# Fitting a minibinder to a putative zinc ribbon protein

A greasy surface bordered by charges poses a chemical problem: a binder must cover the hydrocarbon without stranding polar groups away from water. This site on a putative zinc ribbon domain-containing protein combined phenylalanines, methionines and prolines with several lysines.

Target sequence: MEKTYKNCQSCGMPIKKDPSGGGTNKDGSQNSMYCSYCFVEGEFTSPEIDTAEKMQVFCKVKLKEMGFPGFIAGFFTKGIPKLERWKLK

Starting minibinder, 89 residues: SERRRILRKLSRLMRKVRRRMKRPGASLREAKEAVADFFRDAMRALRDSSRVVRIARRYLREVKEADYKSINEYELTLFNFMFAVFFPA

Co-folded model of the target and the binder:
Amino acid sequence: MEKTYKNCQSCGMPIKKDPSGGGTNKDGSQNSMYCSYCFVEGEFTSPEIDTAEKMQVFCKVKLKEMGFPGFIAGFFTKGIPKLERWKLK
Amino acid sequence: SERRRILRKLSRLMRKVRRRMKRPGASLREAKEAVADFFRDAMRALRDSSRVVRIARRYLREVKEADYKSINEYELTLFNFMFAVFFPA
Repeated sequence: MEKTYKNCQSCGMPIKKDPSGGGTNKDGSQNSMYCSYCFVEGEFTSPEIDTAEKMQVFCKVKLKEMGFPGFIAGFFTKGIPKLERWKLK
Repeated sequence: SERRRILRKLSRLMRKVRRRMKRPGASLREAKEAVADFFRDAMRALRDSSRVVRIARRYLREVKEADYKSINEYELTLFNFMFAVFFPA
């Protein structure tokens, strides 16, 4: 229904840190479930990342590049399989 | 540097939270308490940084007032806090 998500349900990124405030639906309207890096005009921007495990690997790399220690990156990405994108397969 | 000092202190506190949450049978109540203790410990360890204390106090209030239905949602508050501290708007 009408749920407000604080974190992107694909990658876990805080929506407050998304400059666009969320992704976009097919009609261009704002999507409140996914961030703008993951979801544009109704489609996921990296369709090859099609499992929670692939997203975990990708996000762990990005978090380390942002300066987080590996154990923190691992800790935060452990929750990705529980996000809505990956639960509804 | 100040950024590195803060990251070091917060990383030590994250290890403590991770150990509490790895226990078999950890409950939602235990997750909530572990996360709340993290924010209290952060405020104490970094009391010389008014910005970090202010952010930690905000997240402590959020967690105390929350009734999340999953441990993952409590863990996401830790991630959102780290983002707020290290990536100011």

All structures and binding effects here were predicted by a model, and none was measured experimentally. Each candidate carried substitutions in the binder and was compared with the parent, the best design up to that point.

## Helix 4 and its neighbors

The first candidate combined N to D at position 72 with F to M at position 79, both in helix 4. The asparagine had touched target K82, and the phenylalanine target P14, L63 and F76. With both swapped in, predicted binding ended up weaker. No reliable pose emerged, and neither substitution could be blamed alone.

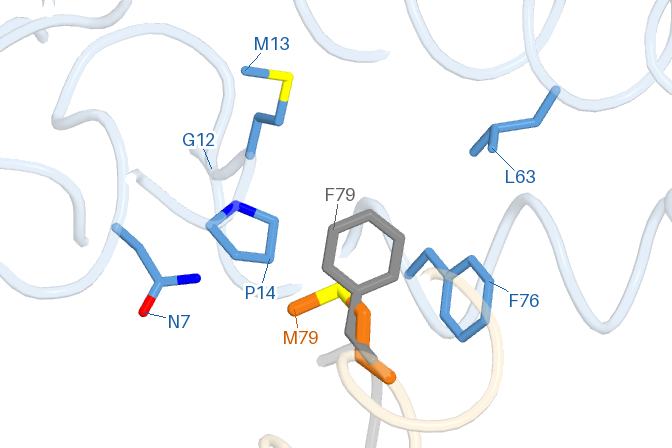
F to M at position 79 near target P14, L63 and F76, with the old side chain gray, the new one orange and target residues blue. Throughout, dashed lines are the polar contacts of just the one model drawn; the description keeps to bonds found in a majority of the models.

N to H at position 72 changed only the residue lying against target K82. The modelled interface bound about as well. Histidine touched target G79 and K82, apparently an adequate stand-in.

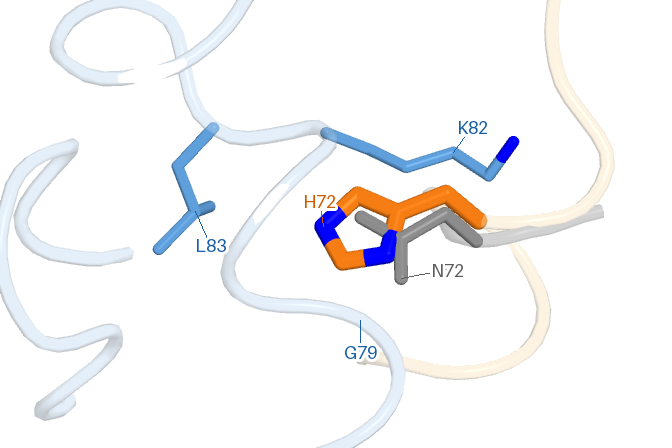
N to H at position 72, with target G79, K82 and L83.

L to R at position 78 came with F to T at position 86. In helix 4, the leucine had rested on target F75, while the phenylalanine grazed target F68. The predicted binding outlook was strongly negative, with no dependable pose. Burying a charge may have been costly, though that substitution was not tested alone.

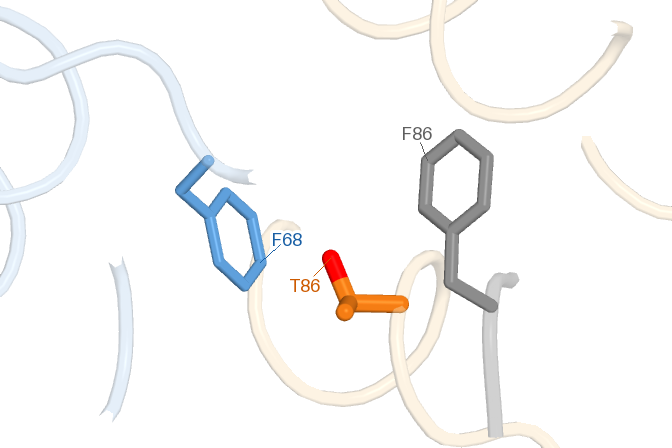
F to T at position 86, with target F68.

F to K at position 79 replaced the ring that met target P14, L63 and F76. This candidate showed reduced predicted binding and could not be placed with confidence. Those nonpolar neighbors probably offered a charged amine little in exchange for its water.

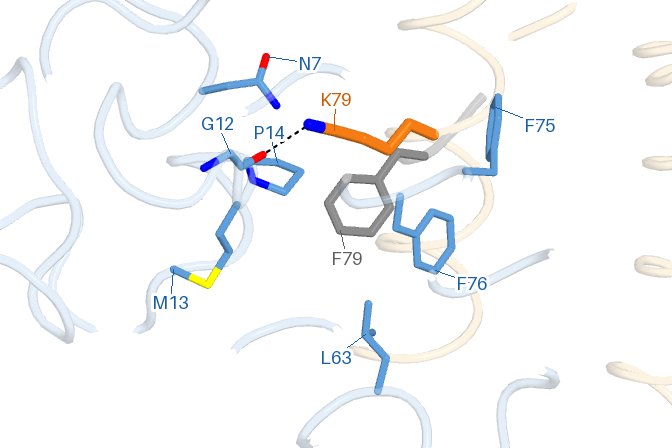
F to K at position 79, with target P14, L63 and F76.

F to Y at position 83 added a hydroxyl to a helix 4 ring touching target M13, P14, K17 and M66. Computed affinity came out far behind the parent's. The hydroxyl may have upset this particular parent's fit, but no trustworthy pose showed how.

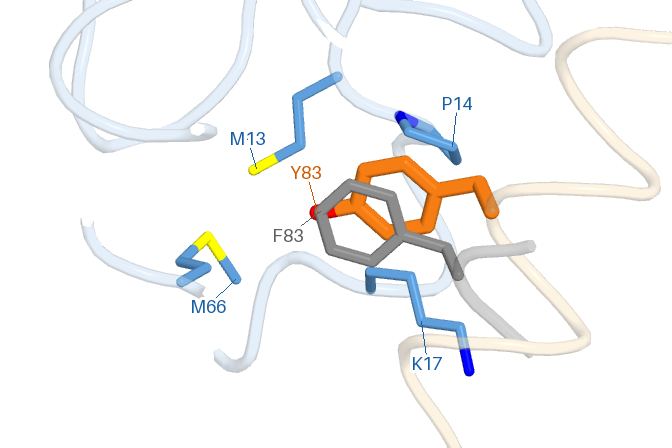
F to Y at position 83, with target M13, P14, K17 and M66.

## Around target F71 and F75

R to A at position 15, in helix 1, accompanied P to A at position 88, in the tail. The arginine had lain against target F71, and the proline had brushed target K17. The model returned severely impaired binding. With the pose uncertain, contacts could not explain the loss.

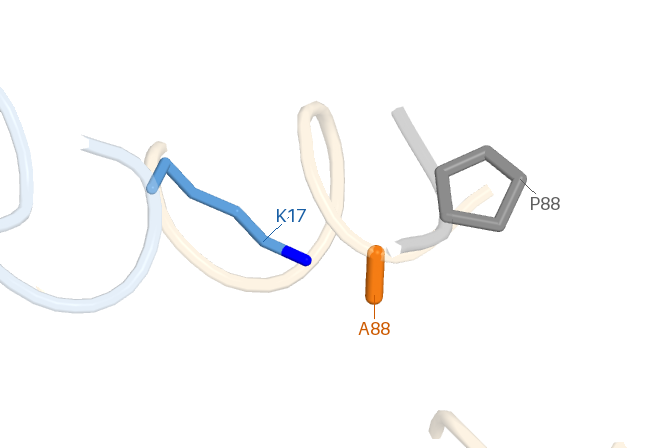
P to A at position 88, with target K17.

R to Y at position 15 exchanged that same neighbor of target F71 for a ring. The binder ended up with about the parent's predicted affinity. Tyrosine kept no steady contact, suggesting that the arginine's packing was dispensable.

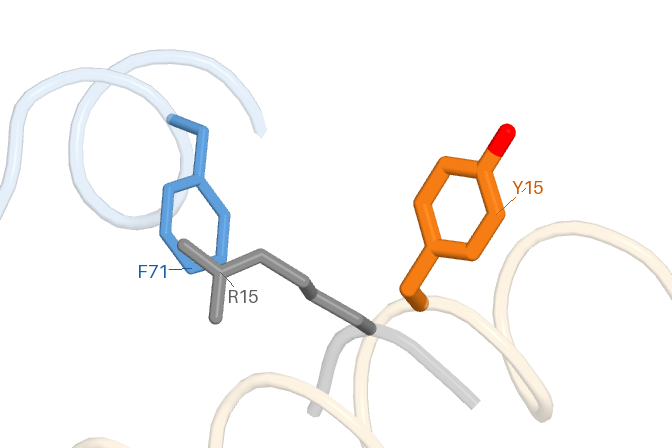
R to Y at position 15, with target F71.

E to R at position 75 reversed the charge of a helix 4 residue resting on target F75. For this candidate, the interface was predicted to bind far better, and it became the parent. Arginine hydrogen-bonded to the backbone of target F75 and packed against target F75, F76 and K78. Binder M21 also reached target F75, while binder N72 gained packing and a backbone hydrogen bond at target G79.

Arginine can donate hydrogen bonds to a backbone carbonyl, which charged glutamate cannot. That bond and the broader packing probably outweighed repulsion from nearby target K78.

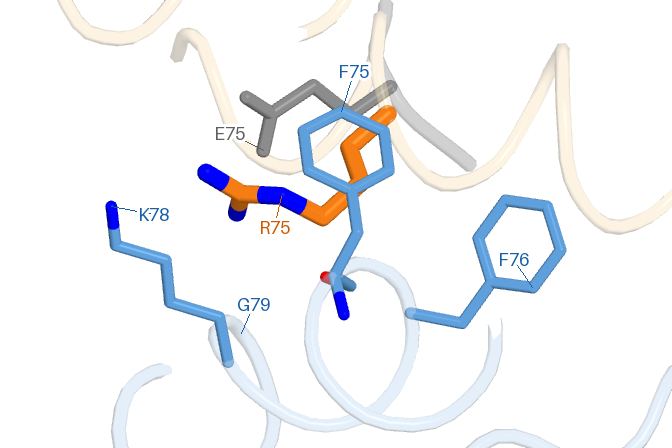
E to R at position 75, with target F75, F76, K78 and G79.

K to Y at position 22, in helix 1, was paired with A to L at position 84, in helix 4. The old residues had skimmed target K78 and K17, respectively. The computed binding outlook was negative. Tyrosine packed against target F75 and K78, leucine remained peripheral, and binder M14 reached target F71. These added contacts did not explain the decline.

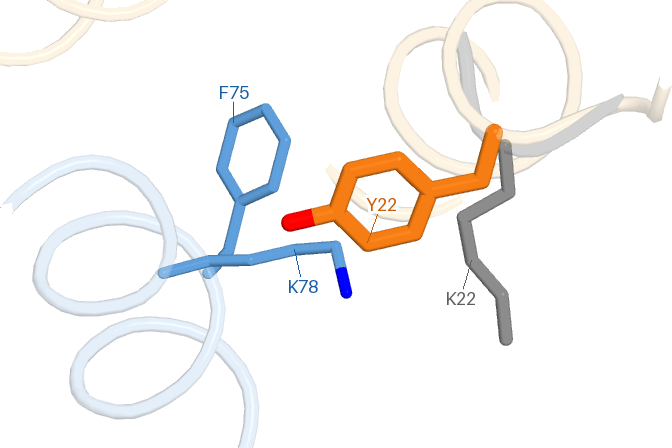
K to Y at position 22, with target F75 and K78.

S to Y at position 11 enlarged a helix 1 residue in light contact with target P69, F71 and I72. The candidate showed reduced binding in the model. Tyrosine pressed against all three, perhaps crowding a space better suited to a small side chain.

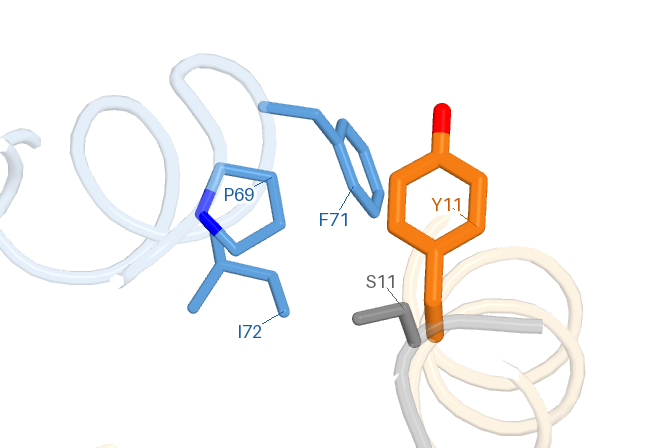
S to Y at position 11, with target P69, F71 and I72.

## Around target K17, M66 and F68

F to K at position 87 altered a tail residue that had covered target M66 and F68 and hydrogen-bonded through its backbone to target K17. Predicted affinity fell behind the parent's. Lysine found no lasting partner, and binder R75 lost its packing on target F76. The ring had probably anchored the tail.

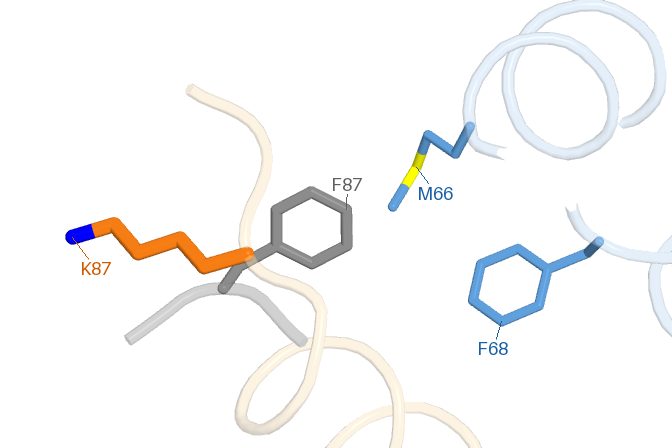
F to K at position 87, with target M66 and F68.

F to S at position 83 removed the ring lying against target P14, K17 and M66. The model indicated essentially unaltered binding. Serine only grazed target P14 and K17, so other contacts apparently sufficed in this parent, which kept its phenylalanine.

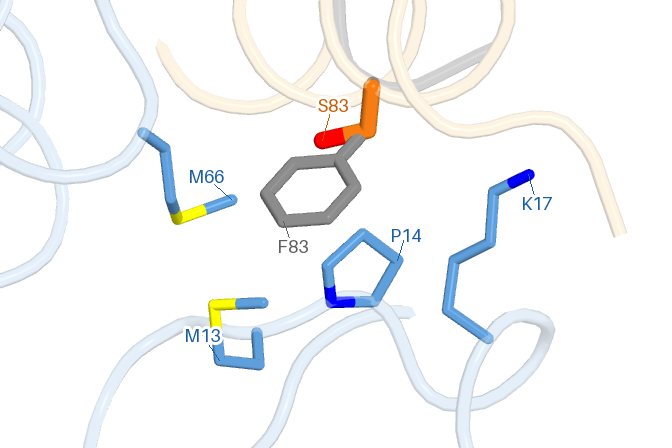
F to S at position 83, with target P14, K17 and M66.

L to M at position 7, in helix 1, came with A to N at position 89, in the tail. The leucine had packed against target P69, and the alanine had brushed target K17. Together they gave a stronger predicted binder, and both were carried forward. Methionine spanned target F68 and P69, and binder M14 gained target F71, although binder R3 lost a backbone hydrogen bond at target M66 and binder R75 stopped packing on target K78. The asparagine stayed peripheral. Wider nonpolar coverage was a plausible cause, but neither substitution was isolated.

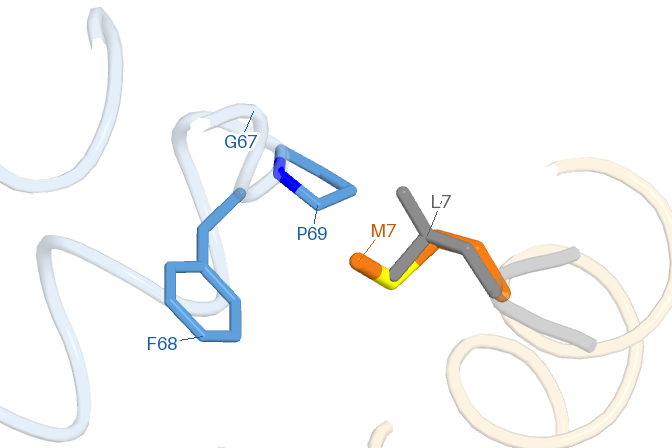
L to M at position 7, with target G67, F68 and P69.

## Along helix 4 and the tail

N to D at position 72 was combined with L to M at position 76. The asparagine had touched target G79 and K82, hydrogen-bonding to the glycine's backbone, and the leucine had met target N7. The modelled interface bound worse. Aspartate formed a salt bridge with target K82 but lost target G79, while methionine kept target N7 and packing shifted elsewhere. The salt bridge may not have repaid the lost hydrogen bond, though either substitution could have contributed.

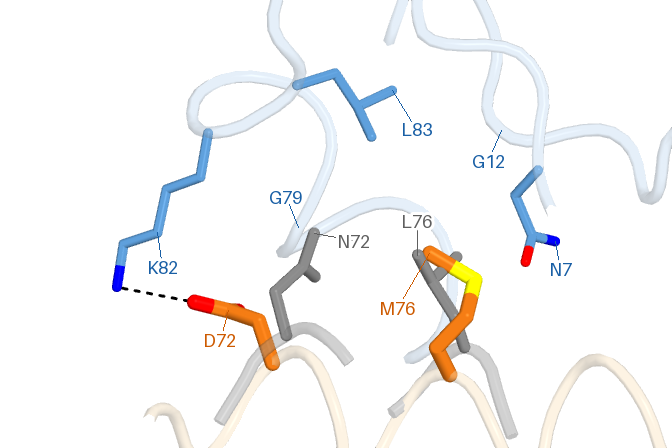
N to D at position 72 and L to M at position 76, with target N7, G79 and K82.

F to M at position 87 put a flexible chain where the ring had covered target M66 and F68. The outlook for binding was predicted to be negative. Methionine preserved the backbone bond to target K17 and the contact with target M66, but missed target F68. Although binder F86 picked up that residue, a ring spanning both seemed preferable.

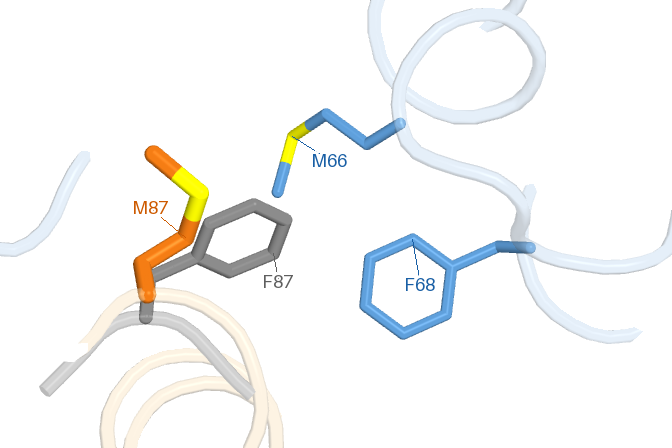
F to M at position 87, with target M66 and F68.

R to E at position 75 restored the starting residue where arginine had bonded to the backbone of target F75 and touched target F75, F76 and G79. This candidate showed reduced computed binding. Glutamate kept only packing on target F75, while binder M21 and N72 lost target F75 and G79, respectively. The reversal suggested that arginine supported a network beyond its own contacts.

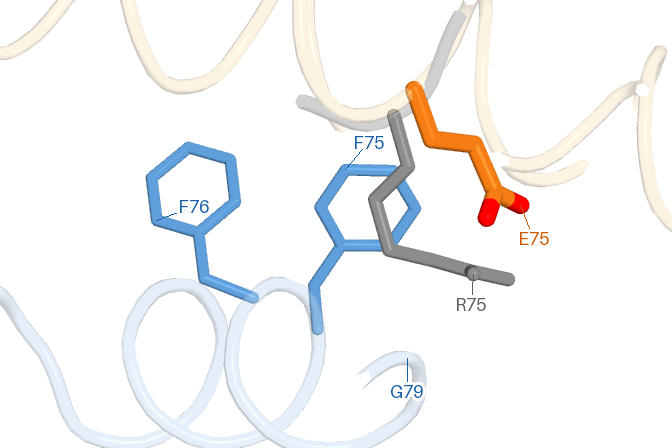
R to E at position 75, with target F75, F76 and G79.

F to M at position 79, now alone, replaced the ring against target P14, L63 and F76. Predicted affinity came out ahead, making this the parent. Methionine contacted target M13 and F76, binder F83 reached target L63, and binder R75 regained target K78, while binder N72 lost target K82. A flexible nonpolar chain may have let its neighbors settle. Its earlier appearance had involved a different parent and a second substitution, so that result was a poor guide.

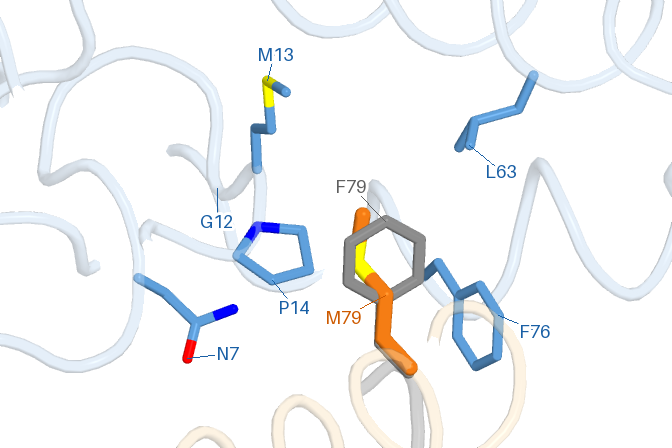
F to M at position 79, with target M13, P14, L63 and F76.

F to Y at position 83 was paired with N to Q at position 89. The ring had touched target P14, K17, L63, M66 and F68, and the asparagine had skimmed target K17. The model gave roughly unaltered binding. Tyrosine kept all but target F68, glutamine stayed peripheral, and binder R75 lost target F76. Given tyrosine's large predicted cost in the starting design, tolerance here probably depended on the surrounding sequence.

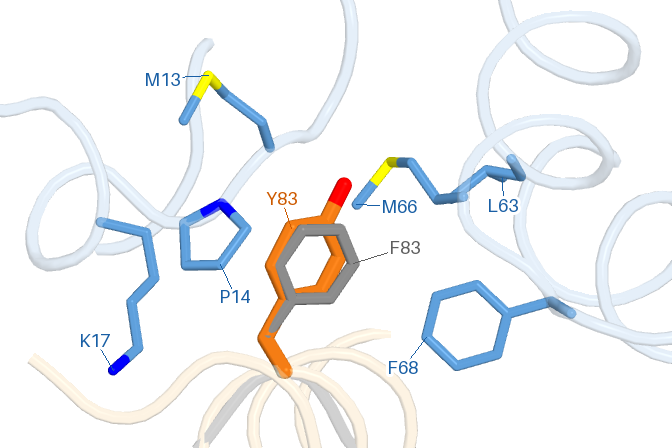
F to Y at position 83, with target P14, K17, L63, M66 and F68.

N to I at position 72 replaced the amide bonded to the backbone of target G79. With isoleucine swapped in, predicted binding ended up weaker. It touched target G79, K82 and L83, and binder R75 lost target F76. The extra packing apparently could not replace the hydrogen bond.

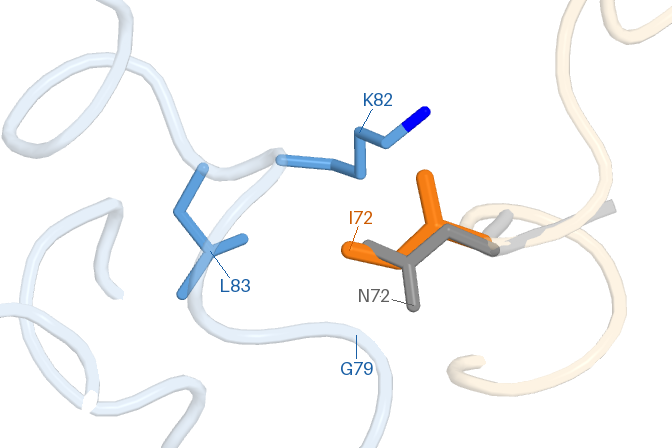
N to I at position 72, with target G79, K82 and L83.

## The whole interface

The best design carried L to M at position 7, E to R at position 75, F to M at position 79 and A to N at position 89. It was predicted to bind far better than the start, with a confidently modelled interface.

Final sequence: SERRRIMRKLSRLMRKVRRRMKRPGASLREAKEAVADFFRDAMRALRDSSRVVRIARRYLREVKEADYKSINEYRLTLMNFMFAVFFPN

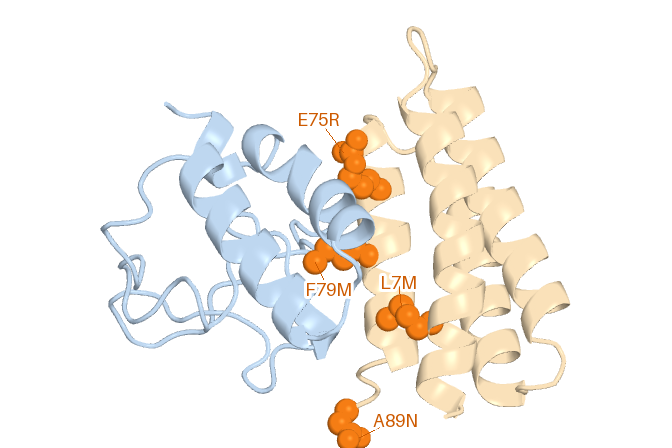
The final complex, with the target pale blue, the binder pale orange and side chains that differ from the start as orange spheres.

The predictions favored hydrogen-bond donors aimed at the target's backbone: arginine at binder position 75, supported by asparagine at 72. They also favored nonpolar coverage, with methionine at 79 and phenylalanine at 87. Methionine at 7 and leucine at 78 had support only from paired substitutions. Position 11 did better with serine than tyrosine, while position 83 tolerated change in the later parents.

The predictions argued against lysine at 79 or 87, glutamate at 75, and trading the hydrogen bond at 72 for more packing. In the model, this target preferred fitted nonpolar side chains over its greasy surface, with polar donors reaching its exposed backbone.